Biochemist: The target is a four helix bundle protein from Bacteroidota: MTDQTRYKGFKDLQCWQEARILRQQITATAKKFPAEEKYLLQQQMIRAARSVTATIAEGYGRFTYADTRHFFIEARGSVAELLDHLTVAEDDQYLLSEQLTKLEVQCEKVFKLINGYISYLDNQRKGNMPANS

The starting minibinder is: MSEREKLIKKAEKFVEQALALFGNQVEADKKNMQAVKILAKLNLSEEEKKEFTERVSKLFEKAAKEIKEKYGYTAKAEQFDSLINELLGR

Structure prediction before any mutation:
């Protein structure tokens, strides 16, 4: 038996791969916030970033189109939450403009990739649907 | 076996094939929708739905065991409920 037993799954999804990158960037950034934010903005941002990847992984492991789609919509919601958290970091002047833009661009990239996967699922379901009587 | 019973068994076979396609949601959905197409035309009685649900439950348990052994993933009970509801149009 060669490497054919290697698990292939959600890690092959471009949206998951870019969400992992986002998770790493958000975590590194949030840990540099002032100590008063440790259990506030820092915690909220890290939790939301982890939720994006975890929720994609869970949706991919579901057995139905509706469940998979639901979890990908939830993952997209967590990306939107991160975008809101970045505005708080901006308001409190925790980030240089260049740092903020880099994180926003990555959030938007992940958001678009999740939407692309949802659209892919929807298009495939349309081709699979029973004809009307 | 009646033609009606043959069609119900065919739908069950599509569900079994879909469960074997864990990790390939698009291909699994194709099989599930083939089952839905059959079941929608039959308009199952409540007794037929109960019997179908029981047989699919056994297929699901077998697949969940195989998936856990192969991938380490533990299927949740609500995943069966979601599957059966989709198949029966609930």
């Amino acid at each position: 038996m060669t490497d054919q037993t290697r698990y292939k799954g959600f890690k092959d999804l471009q949206c998951w791969q870019e969400a992992r990158i986002l998770r790493q960037q958000i975590t590194a950034t949030a840990k540099k916030f002032p100590a008063e934010e440790k259990y506030l903005l820092q915690q909220q941002m890290i939790r939301a970033a982890r939720s994006v990847t975890a929720t994609i992984a869970e949706g991919y492991g579901r057995f139905t189109y509706a469940d998979t789609r639901h979890f990908f919509i939830e993952a997209r919601g967590s990306v939107a939450e991160l975008l809101d958290h970045l505005t708080v970091a901006e308001d409190d002047q925790y980030l240089l403009s260049e740092q903020l833009t880099k994180l926003e661009v990555q959030c938007e990239k992940v958001f678009k990739l999740i939407n692309g996967y949802i659209s892919y699922l929807d298009n495939q379901r349309k081709g699979n649907m029973p004809a009307n009587s | 076996m009646s033609e009606r019973e043959k069609l119900i068994k065919k739908a069950e076979k599509f569900v079994e094939q879909a469960l074997a396609l864990f990790g390939n949601q698009v291909e699994a959905d194709k099989k599930n929708m083939q089952a839905v197409k059959i079941l929608a035309k039959l308009n199952l009685s409540e007794e037929e739905k109960k019997e179908f649900t029981e047989r699919v439950s056994k297929l699901f348990e077998k697949a969940a065991k195989e998936i856990k052994e192969k991938y380490g993933y533990t299927a949740k009970a609500e995943q069966f409920d979601s599957l059966i509801n989709e198949l029966l149009g609930r």

All structures and effects on binding here come from computation, not experiment.

Does F60P in the binder help or hurt?

Structural biologist: It hurts predicted binding badly. Binder F60, in helix 3, rests against target F63, and the mutant has no reliable pose. Proline removes the aromatic ring and probably disrupts the helix too.

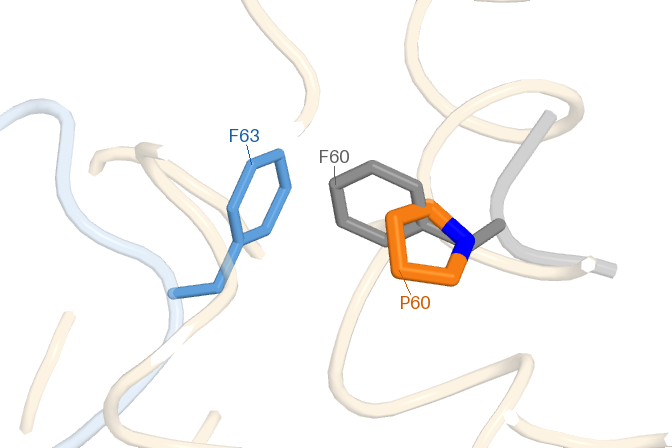
F60P laid onto the earlier pose near target F63, with the old side chain gray, the new one orange and the target blue. These views use one predicted model apiece and draw its polar contacts as dashes; a bond that most other predictions lack is treated as absent in the text.

Biochemist: Tell me plainly whether V26P helps or harms binding.

Structural biologist: It helps, by prediction. Like valine, the proline touches target Y120 and Q124, but it adds L121 and a backbone hydrogen bond to N128. Its rigid ring may suit this spot near the start of binder helix 2. This mutant becomes the incumbent.

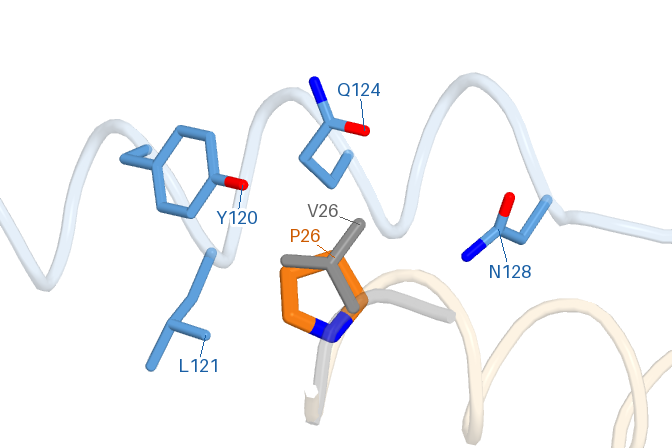
V26P with target Y120, L121, Q124 and N128.

Biochemist: Do M33Y and Y73E together weaken the interaction?

Structural biologist: Yes, the modelled interaction weakens greatly, leaving no dependable pose. Binder M33 lay against target R125 and N128, while the binder's loop residue Y73 touched target G61 and hydrogen-bonded to its backbone. Either the bulkier ring or the new charge could be responsible.

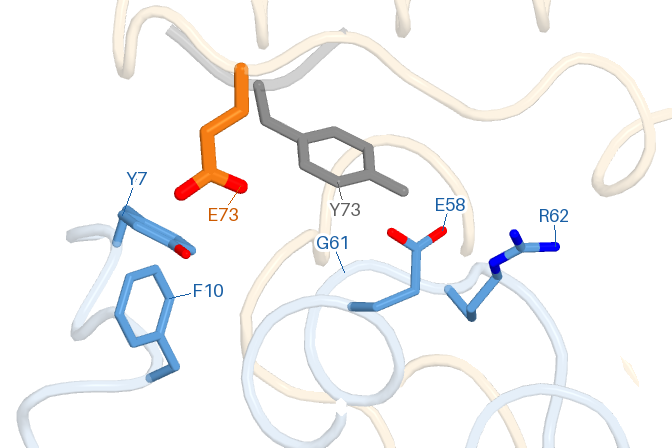
Y73E laid onto the earlier pose, with target Y7, F10, E58, G61 and R62.

Biochemist: My colleague thinks the K76L, E86Q mutant binds more poorly than the incumbent. Is that true?

Structural biologist: Yes, it is predicted to bind far more poorly and cannot be placed with confidence. Each substitution removes a charge that made a salt bridge: binder K76 with target E58, and binder E86 with target R125. Their effects can't be separated here.

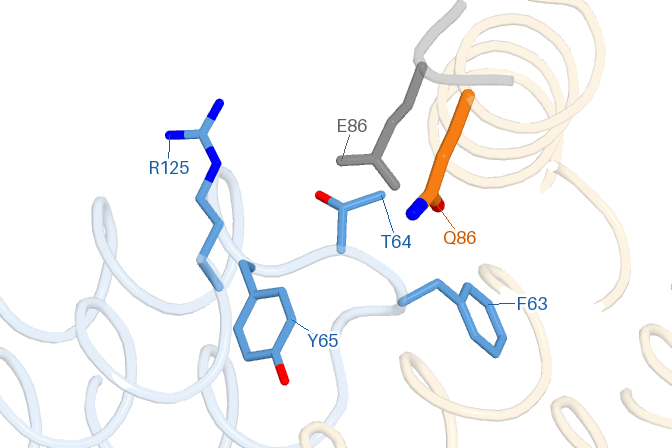
E86Q with target F63, T64, Y65 and R125.

Biochemist: Is Y71F a stronger or weaker binder than the incumbent?

Structural biologist: Neither, it is predicted to be about on par. Both rings reach from binder helix 3 to target Y7, so the hydroxyl seems dispensable. The incumbent keeps its tyrosine.

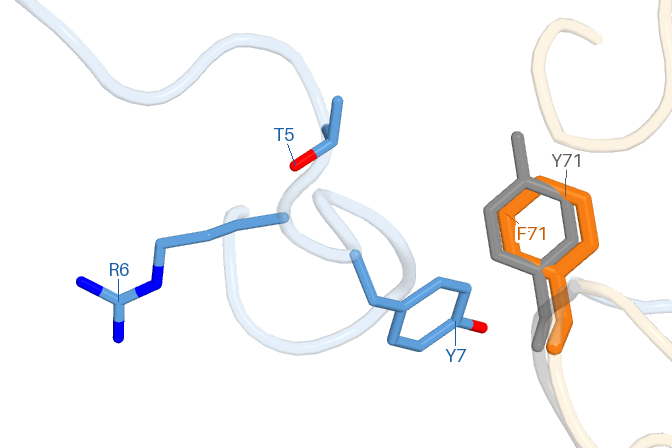
Y71F with target T5, R6 and Y7.

Biochemist: Does Q79Y help or hurt?

Structural biologist: Neither, in the prediction, so it isn't kept. This helix 4 position still touches target R62 and F63, but trades a hydrogen bond to the G61 backbone for one to E58. Binder K76 meanwhile loses both its salt bridge to target E58 and its proximity to the like-charged R62, so gains and losses may cancel.

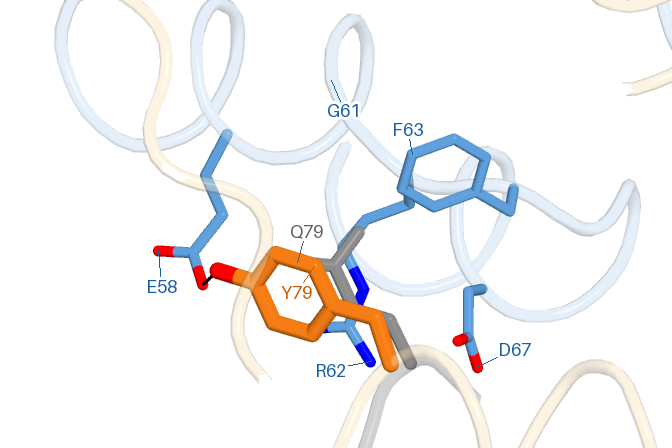
Q79Y with target E58, G61, R62, F63 and D67.

Biochemist: Does Q25M weaken the interaction?

Structural biologist: No, the computed interaction tightens. The glutamine, in binder helix 2, touched target T64, Y65, T68 and L121 and hydrogen-bonded to the T64 backbone. Methionine gives up that bond, keeps those neighbours and adds F63. Binder D29 also gains contact with target Y65, while binder F22 leaves target Y7. A flexible nonpolar chain apparently suits this largely hydrophobic patch. Q25M joins V26P in the incumbent.

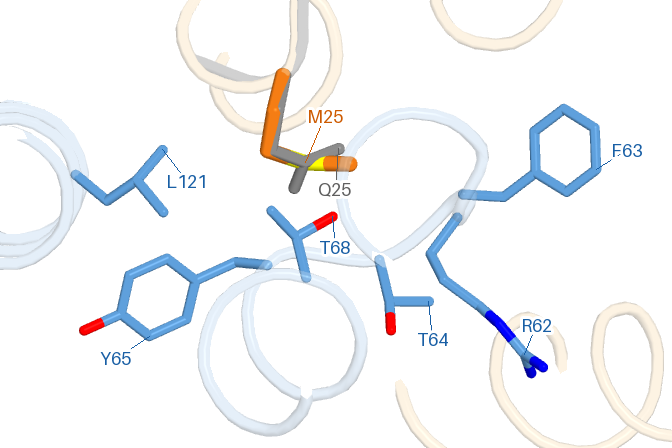
Q25M with target F63, T64, Y65, T68 and L121.

Biochemist: Would you agree with my colleague that F22R with P26L binds more poorly?

Structural biologist: Yes, predicted binding is far poorer. Binder F22 lay against target G61 and F63, whereas arginine finds no lasting partner. Leucine retains the proline's contacts, but binder M25 loses target F63, binder D29 loses target Y65, and binder Y73 loses its hydrogen bond to target G61. I suspect the missing aromatic ring, though losing proline's rigidity could matter too.

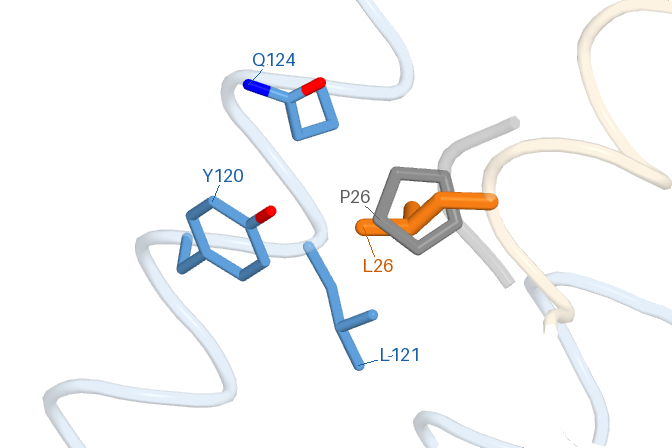
P26L with target Y120, L121 and Q124.

Biochemist: Is M25P stronger or weaker than the incumbent?

Structural biologist: Much weaker, as modelled. Methionine spanned target F63, T64, Y65, T68 and L121, while proline reaches only Y60 and T68. Binder F22 regains target Y7, but proline is probably too short to fill the patch.

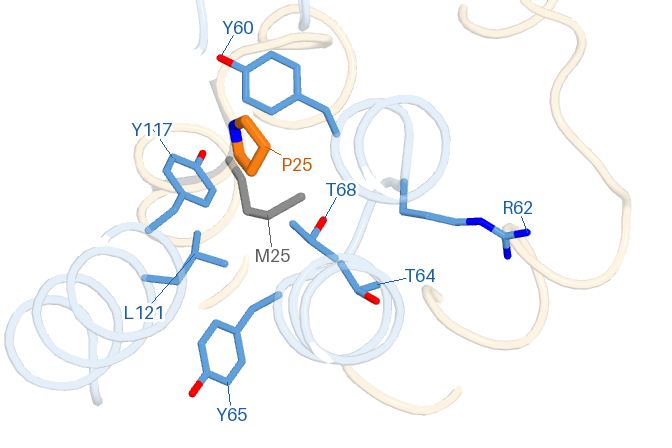
M25P with target Y60, T64, Y65, T68 and L121.

Biochemist: Does combining E54K and A75L help or hurt?

Structural biologist: It hurts predicted binding greatly. Binder position 54 has no stable target contact either way, and loop position 75 touches target F63 as alanine or leucine. Nearby, however, binder F60 loses target F63 and binder Y73 loses its bond to target G61, although binder N32 gains one to the target's F63 backbone. Leucine may crowd its neighbours, but the charge reversal could also contribute.

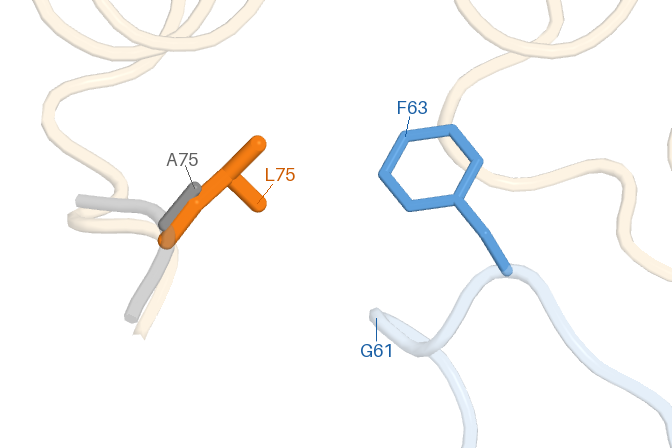
A75L with target G61 and F63.

Biochemist: Tell me plainly whether D29E with M33E helps or harms.

Structural biologist: It harms severely in the prediction, and no convincing pose remains. Binder D29 touched target Y65, formed a salt bridge with R125 and hydrogen-bonded to N128; binder M33 leaned on those last two. A longer acid might spoil that geometry, or a charge might be a poor replacement for methionine's nonpolar surface.

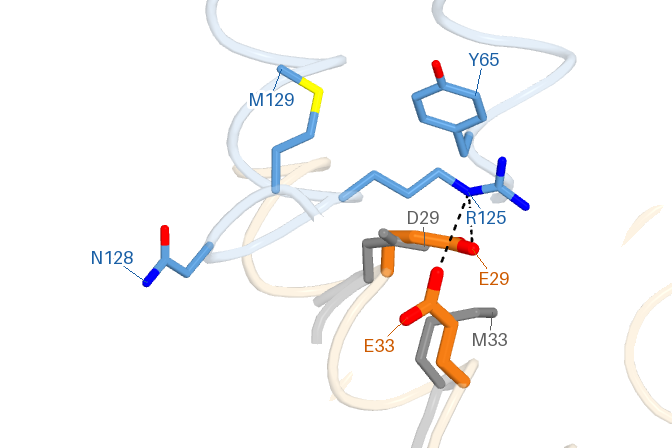
D29E and M33E with target Y65, R125, N128 and M129.

Biochemist: Does L83K weaken the interaction?

Structural biologist: Yes, it is predicted to weaken it sharply, with no trustworthy pose. Binder L83, in helix 4, sits against target T64. Lysine presumably puts a charge where a nonpolar side chain fits better.

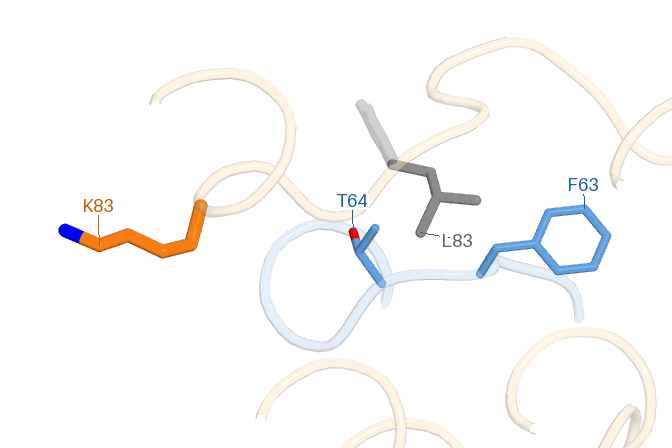
L83K laid onto the earlier pose, with target F63 and T64.

Biochemist: My colleague expects G23H with F60K to bind more poorly than the incumbent. What is your opinion?

Structural biologist: The prediction agrees, by a wide margin, and gives no settled pose. Binder G23, in a loop, made a backbone hydrogen bond to target Y60, and binder F60 touched target F63. Histidine may resist a turn that glycine allows, and lysine would replace an aromatic contact with a charge. Either might suffice.

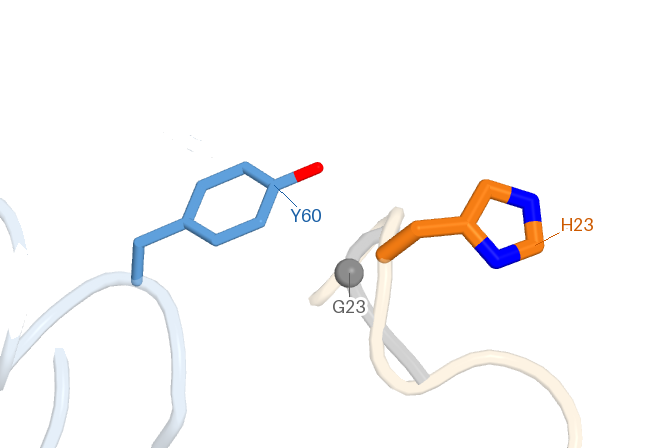
G23H laid onto the earlier pose, with target Y60.

Biochemist: Is the A75D, K76E mutant stronger or weaker?

Structural biologist: Far weaker by prediction, and its placement is uncertain. Binder A75 touched target F63, and binder K76 paired with target E58. In that arrangement, one new acid would face an aromatic ring and the other a negative charge, both plausibly unfavorable.

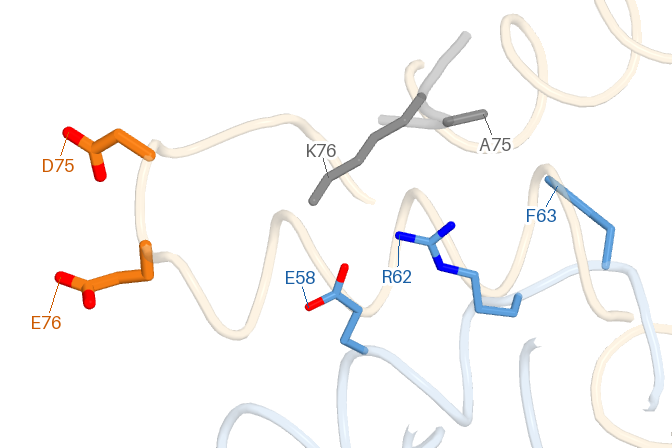
A75D and K76E laid onto the earlier pose, with target E58, R62 and F63.

Biochemist: Does K76E alone help or hurt?

Structural biologist: It hurts computed binding badly. The salt bridge to target E58 goes, glutamate finds no steady partner, and the binder shifts. Binder D29 loses target Y65, and binder Q79 loses its bond to the target's G61 backbone. Since Q79Y lost the same bridge at little predicted cost, repulsion from target E58 may matter more than the missing bridge.

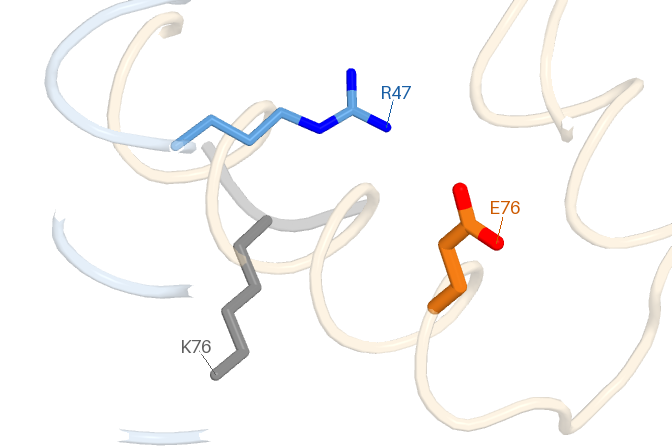
K76E, with the old binder laid onto the new pose and target R47 shown.

Biochemist: Plainly, does Q79E help or harm?

Structural biologist: It harms predicted binding greatly, despite a new salt bridge to target R62. Glutamate still touches target R62 and F63, but the hydrogen bond to the G61 backbone disappears, and binder Y73 loses its hold on that glycine too. Glutamine and tyrosine can both donate a hydrogen bond, whereas charged glutamate cannot, which may explain the difference.

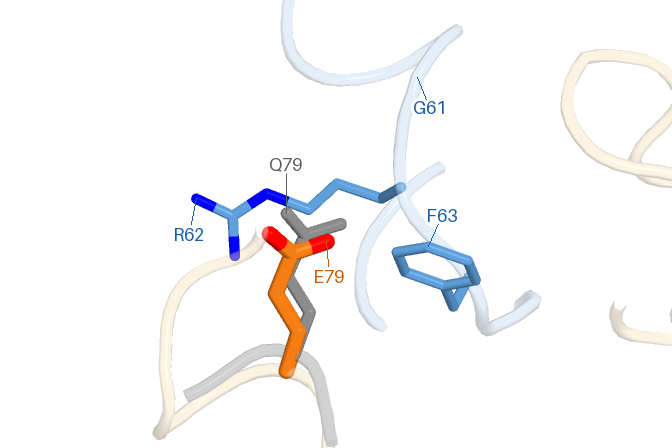
Q79E with target G61, R62 and F63.

Biochemist: Do K30T and A75M weaken the interaction?

Structural biologist: Yes, the modelled interaction is far weaker. Threonine keeps lysine's contact with target N128 and adds a hydrogen bond, and methionine, like alanine, touches target F63. Yet binder M25 loses that ring, and binder D29 no longer nestles against target Y65 and R125. Bulk at binder position 75 is again a suspect, though neither mutant isolates it.

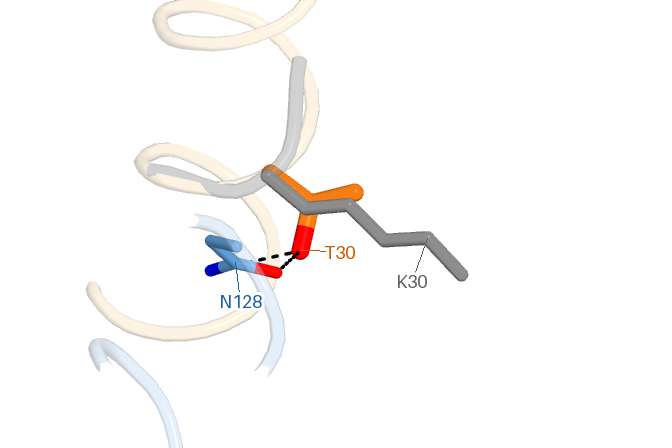
K30T with target N128.

Biochemist: Is it true, as my colleague thinks, that A28M with M33I binds more poorly?

Structural biologist: No, it is predicted to bind more strongly, and both substitutions are kept. Binder A28 made no lasting contact, but methionine reaches target F63. Isoleucine at 33 retains target R125 and N128 and adds M129. Binder N32 gains a hydrogen bond to the target's F63 backbone, while binder D29 loses its bond to target N128 and binder E86 its bridge to target R125. Added nonpolar contact seems to outweigh those losses, though neither substitution can take sole credit.

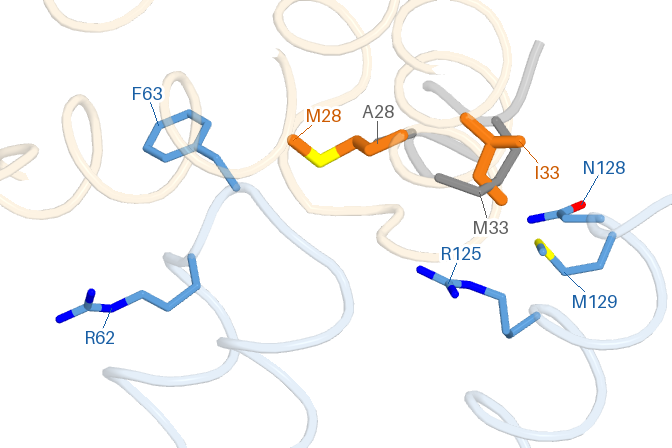
A28M and M33I with target R62, F63, R125, N128 and M129.

Biochemist: Which design is best overall?

Structural biologist: The one carrying Q25M, V26P, A28M and M33I, which has a confidently modelled interface and is predicted to bind far better than the start: MSEREKLIKKAEKFVEQALALFGNMPEMDKKNIQAVKILAKLNLSEEEKKEFTERVSKLFEKAAKEIKEKYGYTAKAEQFDSLINELLGR

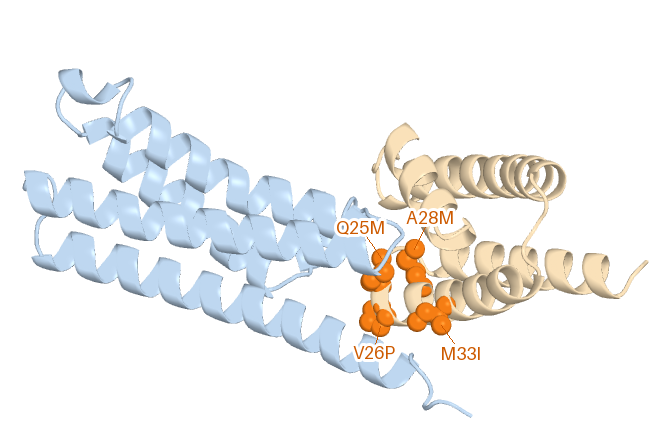
The final complex, with the target pale blue, the binder pale orange and the side chains that differ from the start as orange spheres.

Biochemist: So what does this target want from a binder?

Structural biologist: The predictions favor a nonpolar enclosure around target F63, built from binder L19, F22, M25, M28, F60, I67 and a small A75. Along binder helix 2, they favor a long hydrophobic chain at 25, proline at 26 against target Y120, L121 and Q124, and isoleucine at 33 in combination with methionine at 28. Leucine suits binder position 83, beside target T64, and either tyrosine or phenylalanine serves at 71.

Around that core, they favor keeping binder D29 paired with target R125, binder K76 near target E58, and a neutral hydrogen-bond donor at binder position 79. They disfavor proline at binder positions 25 and 60, glutamate at 76 or 79, and lysine at 83. Less certainly, since those substitutions came in pairs, they disfavor extra bulk at binder position 75 and charges in the enclosure around target F63.